A binder to this site on the DUF1244 domain-containing protein from Qipengyuania had to reconcile two kinds of chemistry. The mostly helical surface placed methionines and other nonpolar side chains among charged and amide groups, which are costly to take out of water unless they find a new partner.

The target sequence was: MDTNTDPLDQLDDAVAAQAFRRLVRHLRHRHDAQNIDLMGLSGFCRNCLADWIIDAGFEGDKLAARELIHGMPQAEWKETRQTPATDEQLARMEASVAKNRVD

The starting binder was a nanobody (VHH): DVQLVESGGGLVQPGGSLRLSCAASGDIFRPISEGWYRQAPGKQRELVATIFRRRGTIYADSVKGRFTISRDNAKNTVYLQMNSLRPEDTAVYYCNALDIDDDDPFDDYWGQGTLVTVSS

Backbone model:
């Protein structure tokens, strides 16, 4: 018996999948939160979720995964939802990325 | 599309030096950060060094003072100078770049890896 297992590993896969889909749809709704803002705040964004489903076994390419996560083609998201990054957003993102890379 | 190509790996004796290169080929890109990771057999991949556009460099504790990361912007190339090599530095070394495409972070690119073996 493994007594050091994280309890999250025991969560039923179907429950985890439904929660993940809710997270993705919520992030689509909150398109005011730019990918660069999410990255600066928390060290991941919608593009990271696309990479994570690929890592988990999604059979499509990067662009297909991004479309699945954003709910539209990446080019359409960039045209209709994304705004140009400010210097402050870029600096915050660099600081956040540095935290991701240090364990 | 951008491709990262590592070179400079090989066999070296303990105490020796190698210089790894990571050249970006394809369209011009503007990375936020570029770095080197390594993976020894049976171990997890670990950070070796990262260079940021605005924040300088970060090194793993195990390589500080021995390894130096640098960038040549004109050649779109990142280097890892490895000095005072030890057998525990033996690994496949991968370069990584985090690119901005039209202010969209996270075009995360990886090279195929180059083997460094430090052995007598």
């Amino acid at each position: 018996m493994d007594t050091n297992t994280d309890p999250l590993d025991q969560l039923d896969d179907a429950v985890a999948a439904q929660a993940f889909r809710r997270l993705v749809r919520h992030l689509r709704h909150r398109h005011d939160a730019q990918n660069i803002d999410l990255m600066g705040l928390s060290g991941f964004c919608r593009n990271c979720l696309a990479d994570w489903i690929i890592d988990a076994g999604f059979e499509g390419d990067k662009l297909a995964a991004r479309e699945l996560i954003h709910g539209m083609p990446q080019a359409e998201w960039k045209e209709t939802r994304q705004t140009p990054a400010t210097d402050e957003q870029l600096a915050r993102m660099e600081a956040s990325v540095a935290k991701n890379r240090v364990d | 599309d951008v491709q990262l190509v590592e070179s400079g790996g090989g066999l070296v004796q303990p105490g020796g030096s190698l210089r790894l290169s990571c050249a970006a080929s394809g369209d011009i890109f503007r990375p936020i950060s570029e770095g080197w990771y390594r993976q020894a057999p049976g171990k997890q991949r670990e950070l070796v060094a990262t260079i940021f556009r605005r924040r300088g460099t970060i090194y793993a504790d195990s390589v500080k003072g021995r390894f130096t990361i640098s960038r040549d912007n004109a050649k779109n190339t990142v280097y890892l100078q490895m000095n005072s090599l030890r057998p525990e530095d033996t690994a496949v070394y991968y370069c990584n770049a985090l690119d901005i495409d039209d202010d969209d972070p996270f075009d995360d690119y990886w090279g195929q890896g180059t083997l460094v073996t430090v052995s007598s």

Nothing was measured in a laboratory: the structures were predicted, and each effect was judged from the computed interface. Numbering runs sequentially along each chain, without an antibody scheme, and residues belong to the binder unless assigned to the target.

In the starting model, CDR1 and CDR2 lay against the target helix bearing M93, E94, V97 and A98, while framework residues Y37 and L47 met target R101. The acidic CDR3 reached target N47, R66, K78 and Q82. Each step was made on, and compared with, the reference, meaning the best design up to that point.

## Step 1: P105S

P105S, in CDR3, improved predicted binding. Proline had rested against target N35, I36 and M93, with a backbone hydrogen bond to target N47. Serine instead lay against that asparagine and hydrogen-bonded to target R66. The pose shifted, bringing R30 onto target L90 and I100 onto target M39, while L47, I58 and L98 lost contacts. A freer backbone and a new hydroxyl may both have contributed. This variant became the reference.

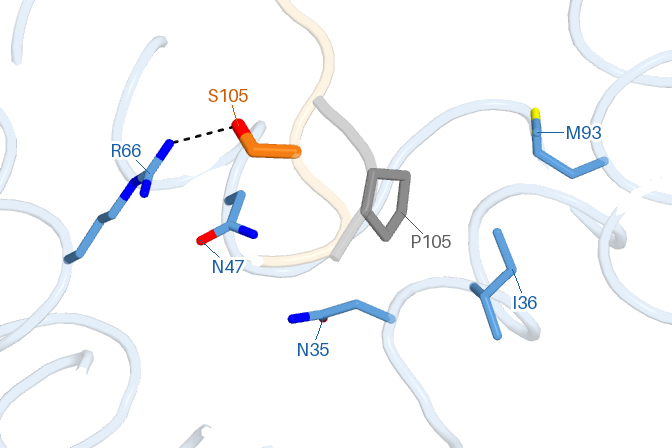
P105S is shown with the old side chain in gray, the new one in orange, and target N35, I36, N47, R66 and M93 in blue. The close-ups each come from a single predicted structure, whose polar contacts are dashed; the discussion ignores those that don't recur across predictions.

## Step 2: I32K

The CDR1 change I32K was predicted to destabilize the complex severely. Isoleucine had packed against target M93 and E94, whereas the lysine variant could not be placed reliably. A charge was probably ill suited to a position against methionine, even with a glutamate nearby. Isoleucine stayed.

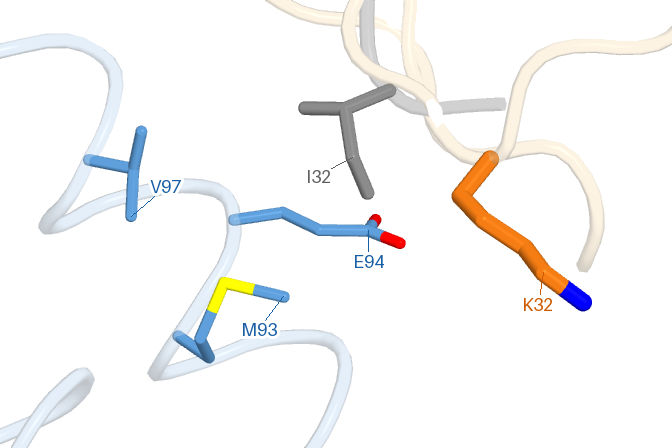
I32K is shown with target M93, E94 and V97.

## Step 3: R53K

With R53K, in CDR2, predicted binding was essentially unchanged. Arginine had no consistent partner, and lysine only grazed target E94. New contacts of R54 with target A91 and F106 with target M93 brought no clear benefit. The position appeared peripheral, and the change was not kept.

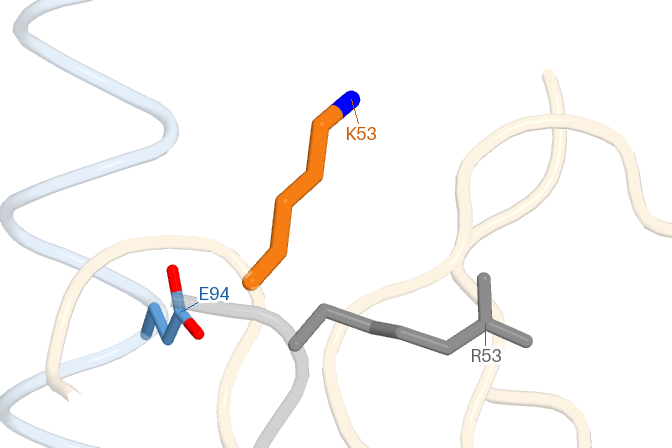
R53K is shown beside target E94.

## Step 4: F52V

F52V, also in CDR2, gave a far poorer predicted binder. The phenylalanine had covered target A98, and with valine no dependable binding arrangement emerged. An alanine leaves a low spot on a helix that a broad ring can fill, and valine was plausibly too short to do so. The reference stood.

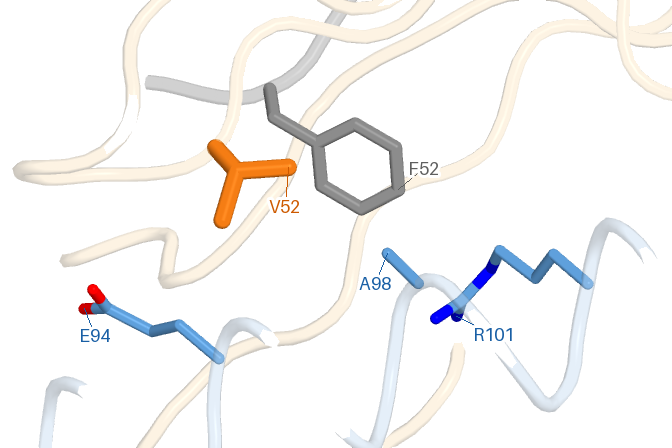
F52V is shown with target E94, A98 and R101.

## Step 5: D104M

Predicted binding was reduced by D104M in CDR3. Methionine preserved the backbone hydrogen bond to target N47 but exchanged a hydrogen bond to target Q82 for packing against target N35 and I36. Among other shifts, R54 gained a salt bridge to target D87 and D103 lost one to target R66. The added packing apparently did not repay the disturbance to the loop's polar contacts, and aspartate was retained.

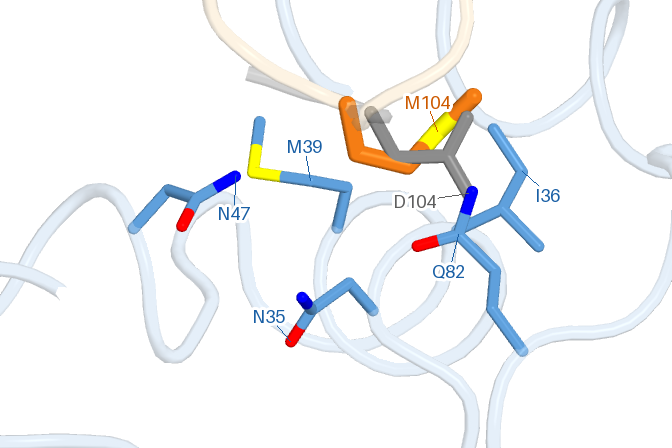
D104M is shown with target N35, I36, M39, N47 and Q82.

## Step 6: I32Y+R54H

Together, I32Y+R54H were predicted to be highly damaging. In the reference, I32 of CDR1 touched target M93 and E94, and R54 of CDR2 formed a salt bridge with that glutamate. The variant gave no trustworthy pose. Loss of the ion pair or burial of a tyrosine hydroxyl could have been responsible, but the effects could not be separated. Both changes were discarded.

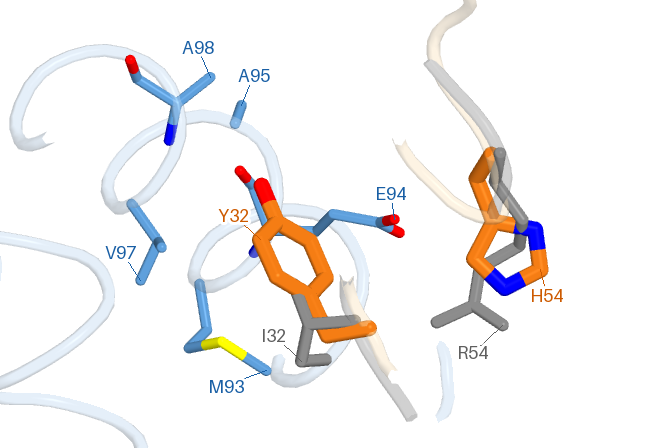
The I32Y+R54H variant is laid onto the earlier design's pose, with target M93, E94, A95, V97 and A98.

## Step 7: F106L

The CDR3 variant F106L was predicted to bind more tightly. Phenylalanine had contacted target M39, G43, C48 and V97. Leucine kept only the methionine and valine, and I100 also parted from target M39. Contacts alone did not explain the gain, although a smaller nonpolar group may have fitted with less strain. Leucine was carried forward.

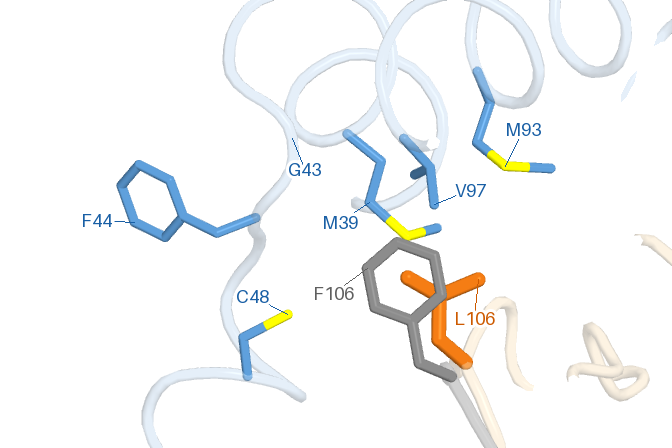
F106L is shown with target M39, G43, F44, C48, M93 and V97.

## Step 8: T50K

T50K, in CDR2, reduced predicted binding. Neither side chain made a persistent contact with the target, so the cause was uncertain. One possibility was repulsion between the lysine and nearby target R101. Threonine remained.

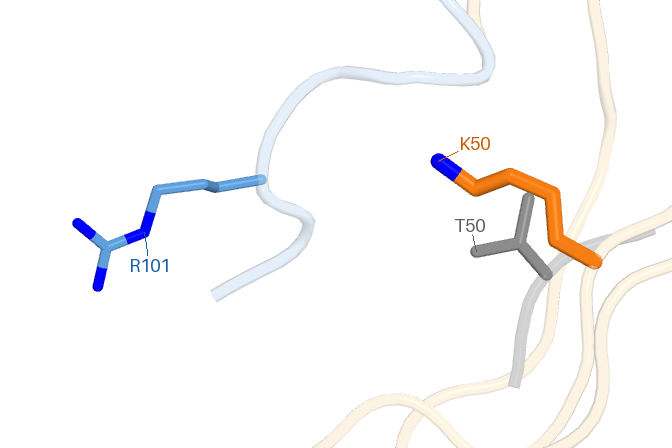
T50K is shown with target R101.

## Step 9: D102N

The CDR3 change D102N was predicted to destabilize the complex. Aspartate had formed a salt bridge with target K78 and a backbone hydrogen bond to target Q82. Asparagine made backbone hydrogen bonds to both but could not supply the ion pair. Since the two side chains are similar in shape, charge was the likely cause, though I32 also lost target M93 and D104 its bond to target N47. The change was dropped.

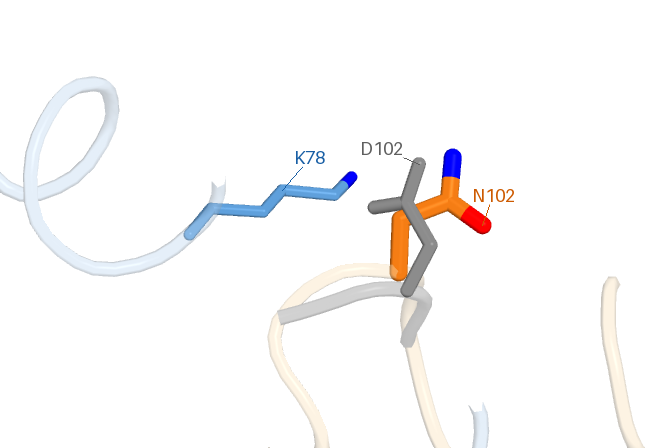
D102N is shown beside target K78.

## Step 10: I100L

I100L, in CDR3, produced a better predicted binder. Isoleucine had packed against target M93, whereas leucine lightly brushed target I36, M39, L90 and M93. Meanwhile, I32 lost contact with target M93. Moving the branch away from the backbone may have suited this nonpolar patch, although no firm new contact accounted for the result. The variant became the reference.

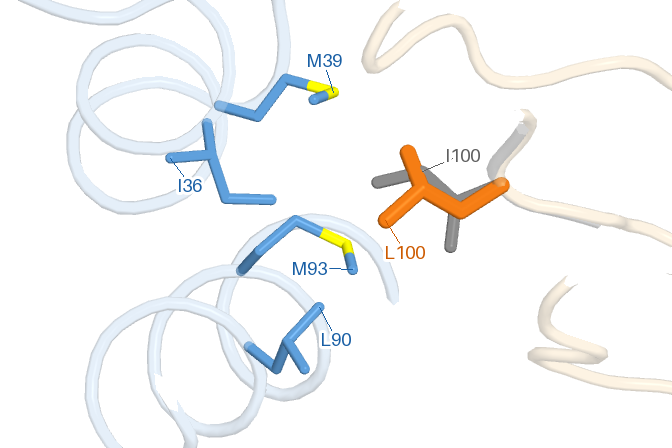
I100L is shown with target I36, M39, L90 and M93.

## Step 11: R55V+N96D

R55V+N96D was predicted to stabilize the complex. In CDR2, valine maintained the packing that arginine had made against target E94 and A95. In CDR3, aspartate turned a hydrogen bond with target R101 into a salt bridge. Elsewhere, I32 regained target M93, R54 settled against target L90 and A91, and R30 left that leucine. The new ion pair was an attractive explanation, but neither change was tested alone. Both were kept.

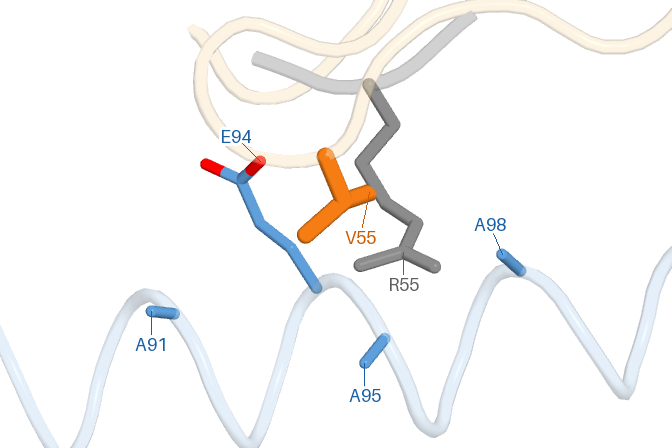
R55V is shown with target A91, E94, A95 and A98.

## Step 12: V55G+G56T

With V55G+G56T in CDR2, the nanobody was predicted to bind more weakly. Glycine gave up valine's contacts with target E94 and A95, and position 56 still had no regular partner. R30 reached target L90 and F52 reached target E94, without making up the difference. Lost packing or an altered turn could have been the cause, and neither change was adopted.

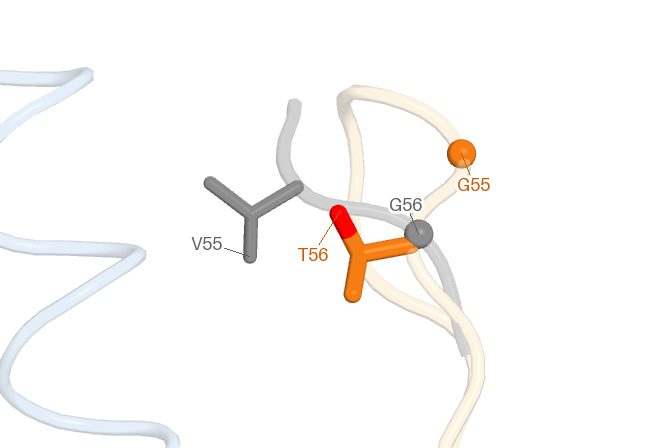
V55G+G56T is shown with the old binder laid onto the new pose and no target residue close enough to be drawn.

## Step 13: S33G

S33G, in CDR1, was predicted to be advantageous. Serine had only skimmed target R101, and glycine made no lasting contact. However, Y37 now packed against target R101 and F52 against target E94 and V97, while D104 lost its bond to target N47 and L106 left target M39. Removing the side chain may have let the aromatic rings approach the helix more closely. Glycine joined the reference.

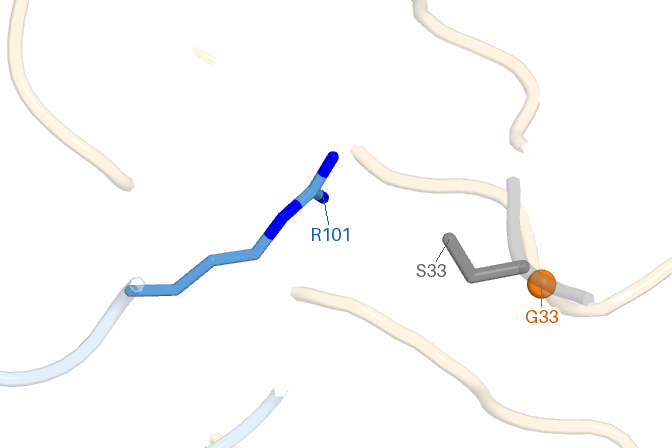
S33G is shown with target R101.

## Step 14: R53K

On the updated reference, R53K was again predicted to be tolerated, with no clear gain. Either side chain at this CDR2 position made only glancing contact with target E94. D102 lost its packing against target K78 and D107 its salt bridge to target K62, at no evident cost. Arginine stayed.

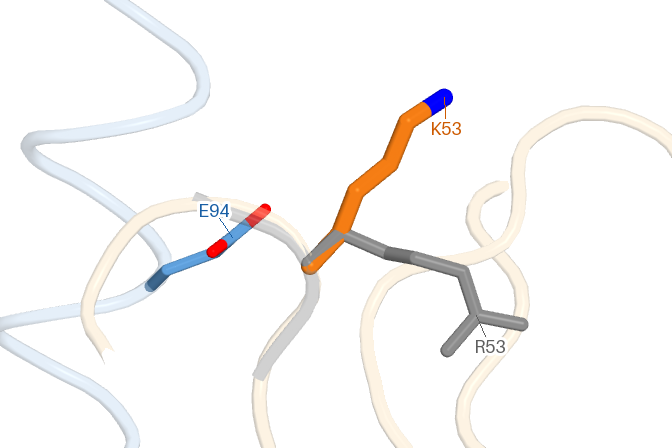
R53K is shown next to target E94.

## Step 15: I58V

I58V, in CDR2, left predicted binding about unchanged. The shorter side chain still touched target V102 but no longer reached target A98, and D104 gained a hydrogen bond to target Q82. The extra methyl group seemed dispensable, but the reference was not replaced.

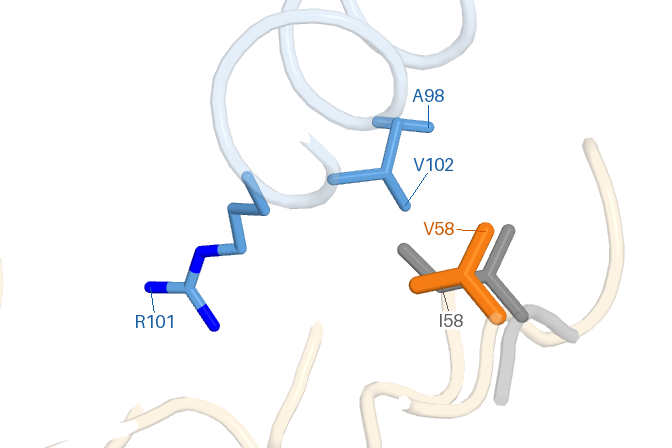
I58V is shown with target A98, R101 and V102.

## Step 16: D104I

D104I, in CDR3, made a poorer predicted binder. Aspartate had only faint contacts by this stage, while isoleucine lay against target N35 and I36 and made a backbone hydrogen bond to target N47. Yet L100 lost target M93, and D101 lost its salt bridge to target R66. As with methionine, local nonpolar packing may have drawn the loop away from more useful partners. The change was rejected.

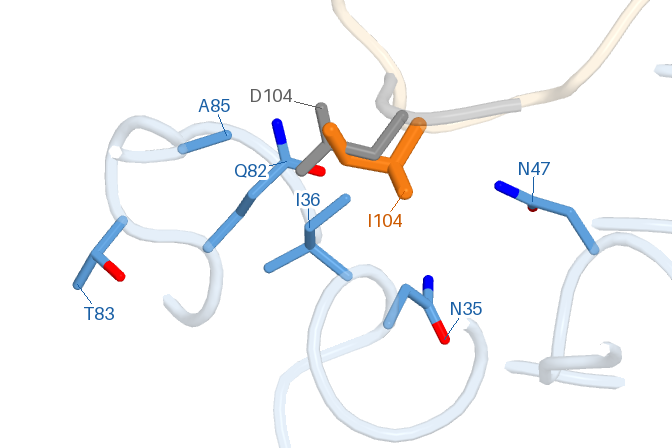
D104I is shown with target N35, I36, N47, Q82, T83 and A85.

## Step 17: I32F

Predicted binding was roughly unchanged by I32F in CDR1. The ring kept isoleucine's contacts with target M93 and E94 and added target V97. D104 gained a hydrogen bond to target Q82, while V55 lost target A95 and D101 its salt bridge to target R66. This tolerance of bulk suggested that lysine had suffered mainly from its charge. Isoleucine was retained.

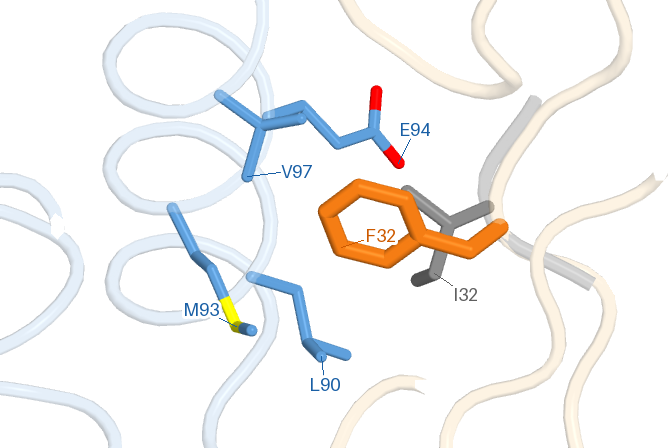
I32F is shown with target L90, M93, E94 and V97.

## The resulting design

The best design came from step 13 and carried S33G+R55V+N96D+I100L+P105S+F106L. It was a far better predicted binder than the starting nanobody, and its interface was modelled with confidence.

Its sequence was: DVQLVESGGGLVQPGGSLRLSCAASGDIFRPIGEGWYRQAPGKQRELVATIFRRVGTIYADSVKGRFTISRDNAKNTVYLQMNSLRPEDTAVYYCDALDLDDDDSLDDYWGQGTLVTVSS

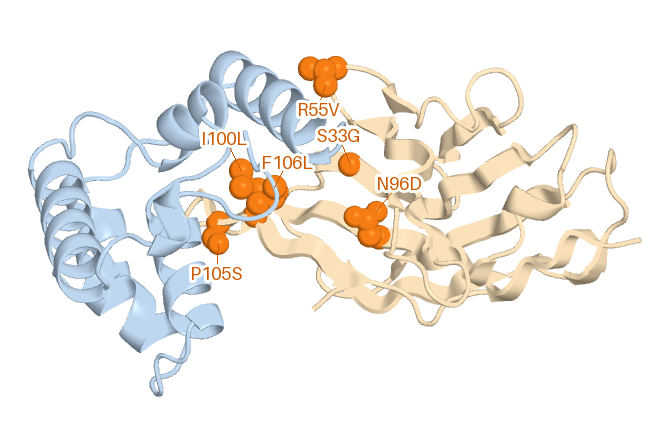
The whole final complex is shown with the target in pale blue, the binder in pale orange, and side chains that differ from the start as orange spheres.

## What the site favored

Along the target helix from L90 to A98, the predictions favored nonpolar cover: isoleucine or phenylalanine at binder position 32, phenylalanine at 52 and leucines at 100 and 106, with glycine at 33. V55 added packing, and R54 paired with target D87 and E94.

Opposite the target's basic residues, they favored carboxylates. D96 and D108 paired with target R101, D101 and D103 with target R66, and D102 with target K78, though only the last of these charges was tested alone. Serine was preferred to proline at 105, where it also bonded to target R66.

The predictions argued against lysine at 32 or 50, shrinking F52 to valine, neutralizing D102 and placing hydrophobic side chains at 104, as well as the pairs I32Y+R54H and V55G+G56T. Overall, they favored matching each patch's chemistry over simply adding contacts.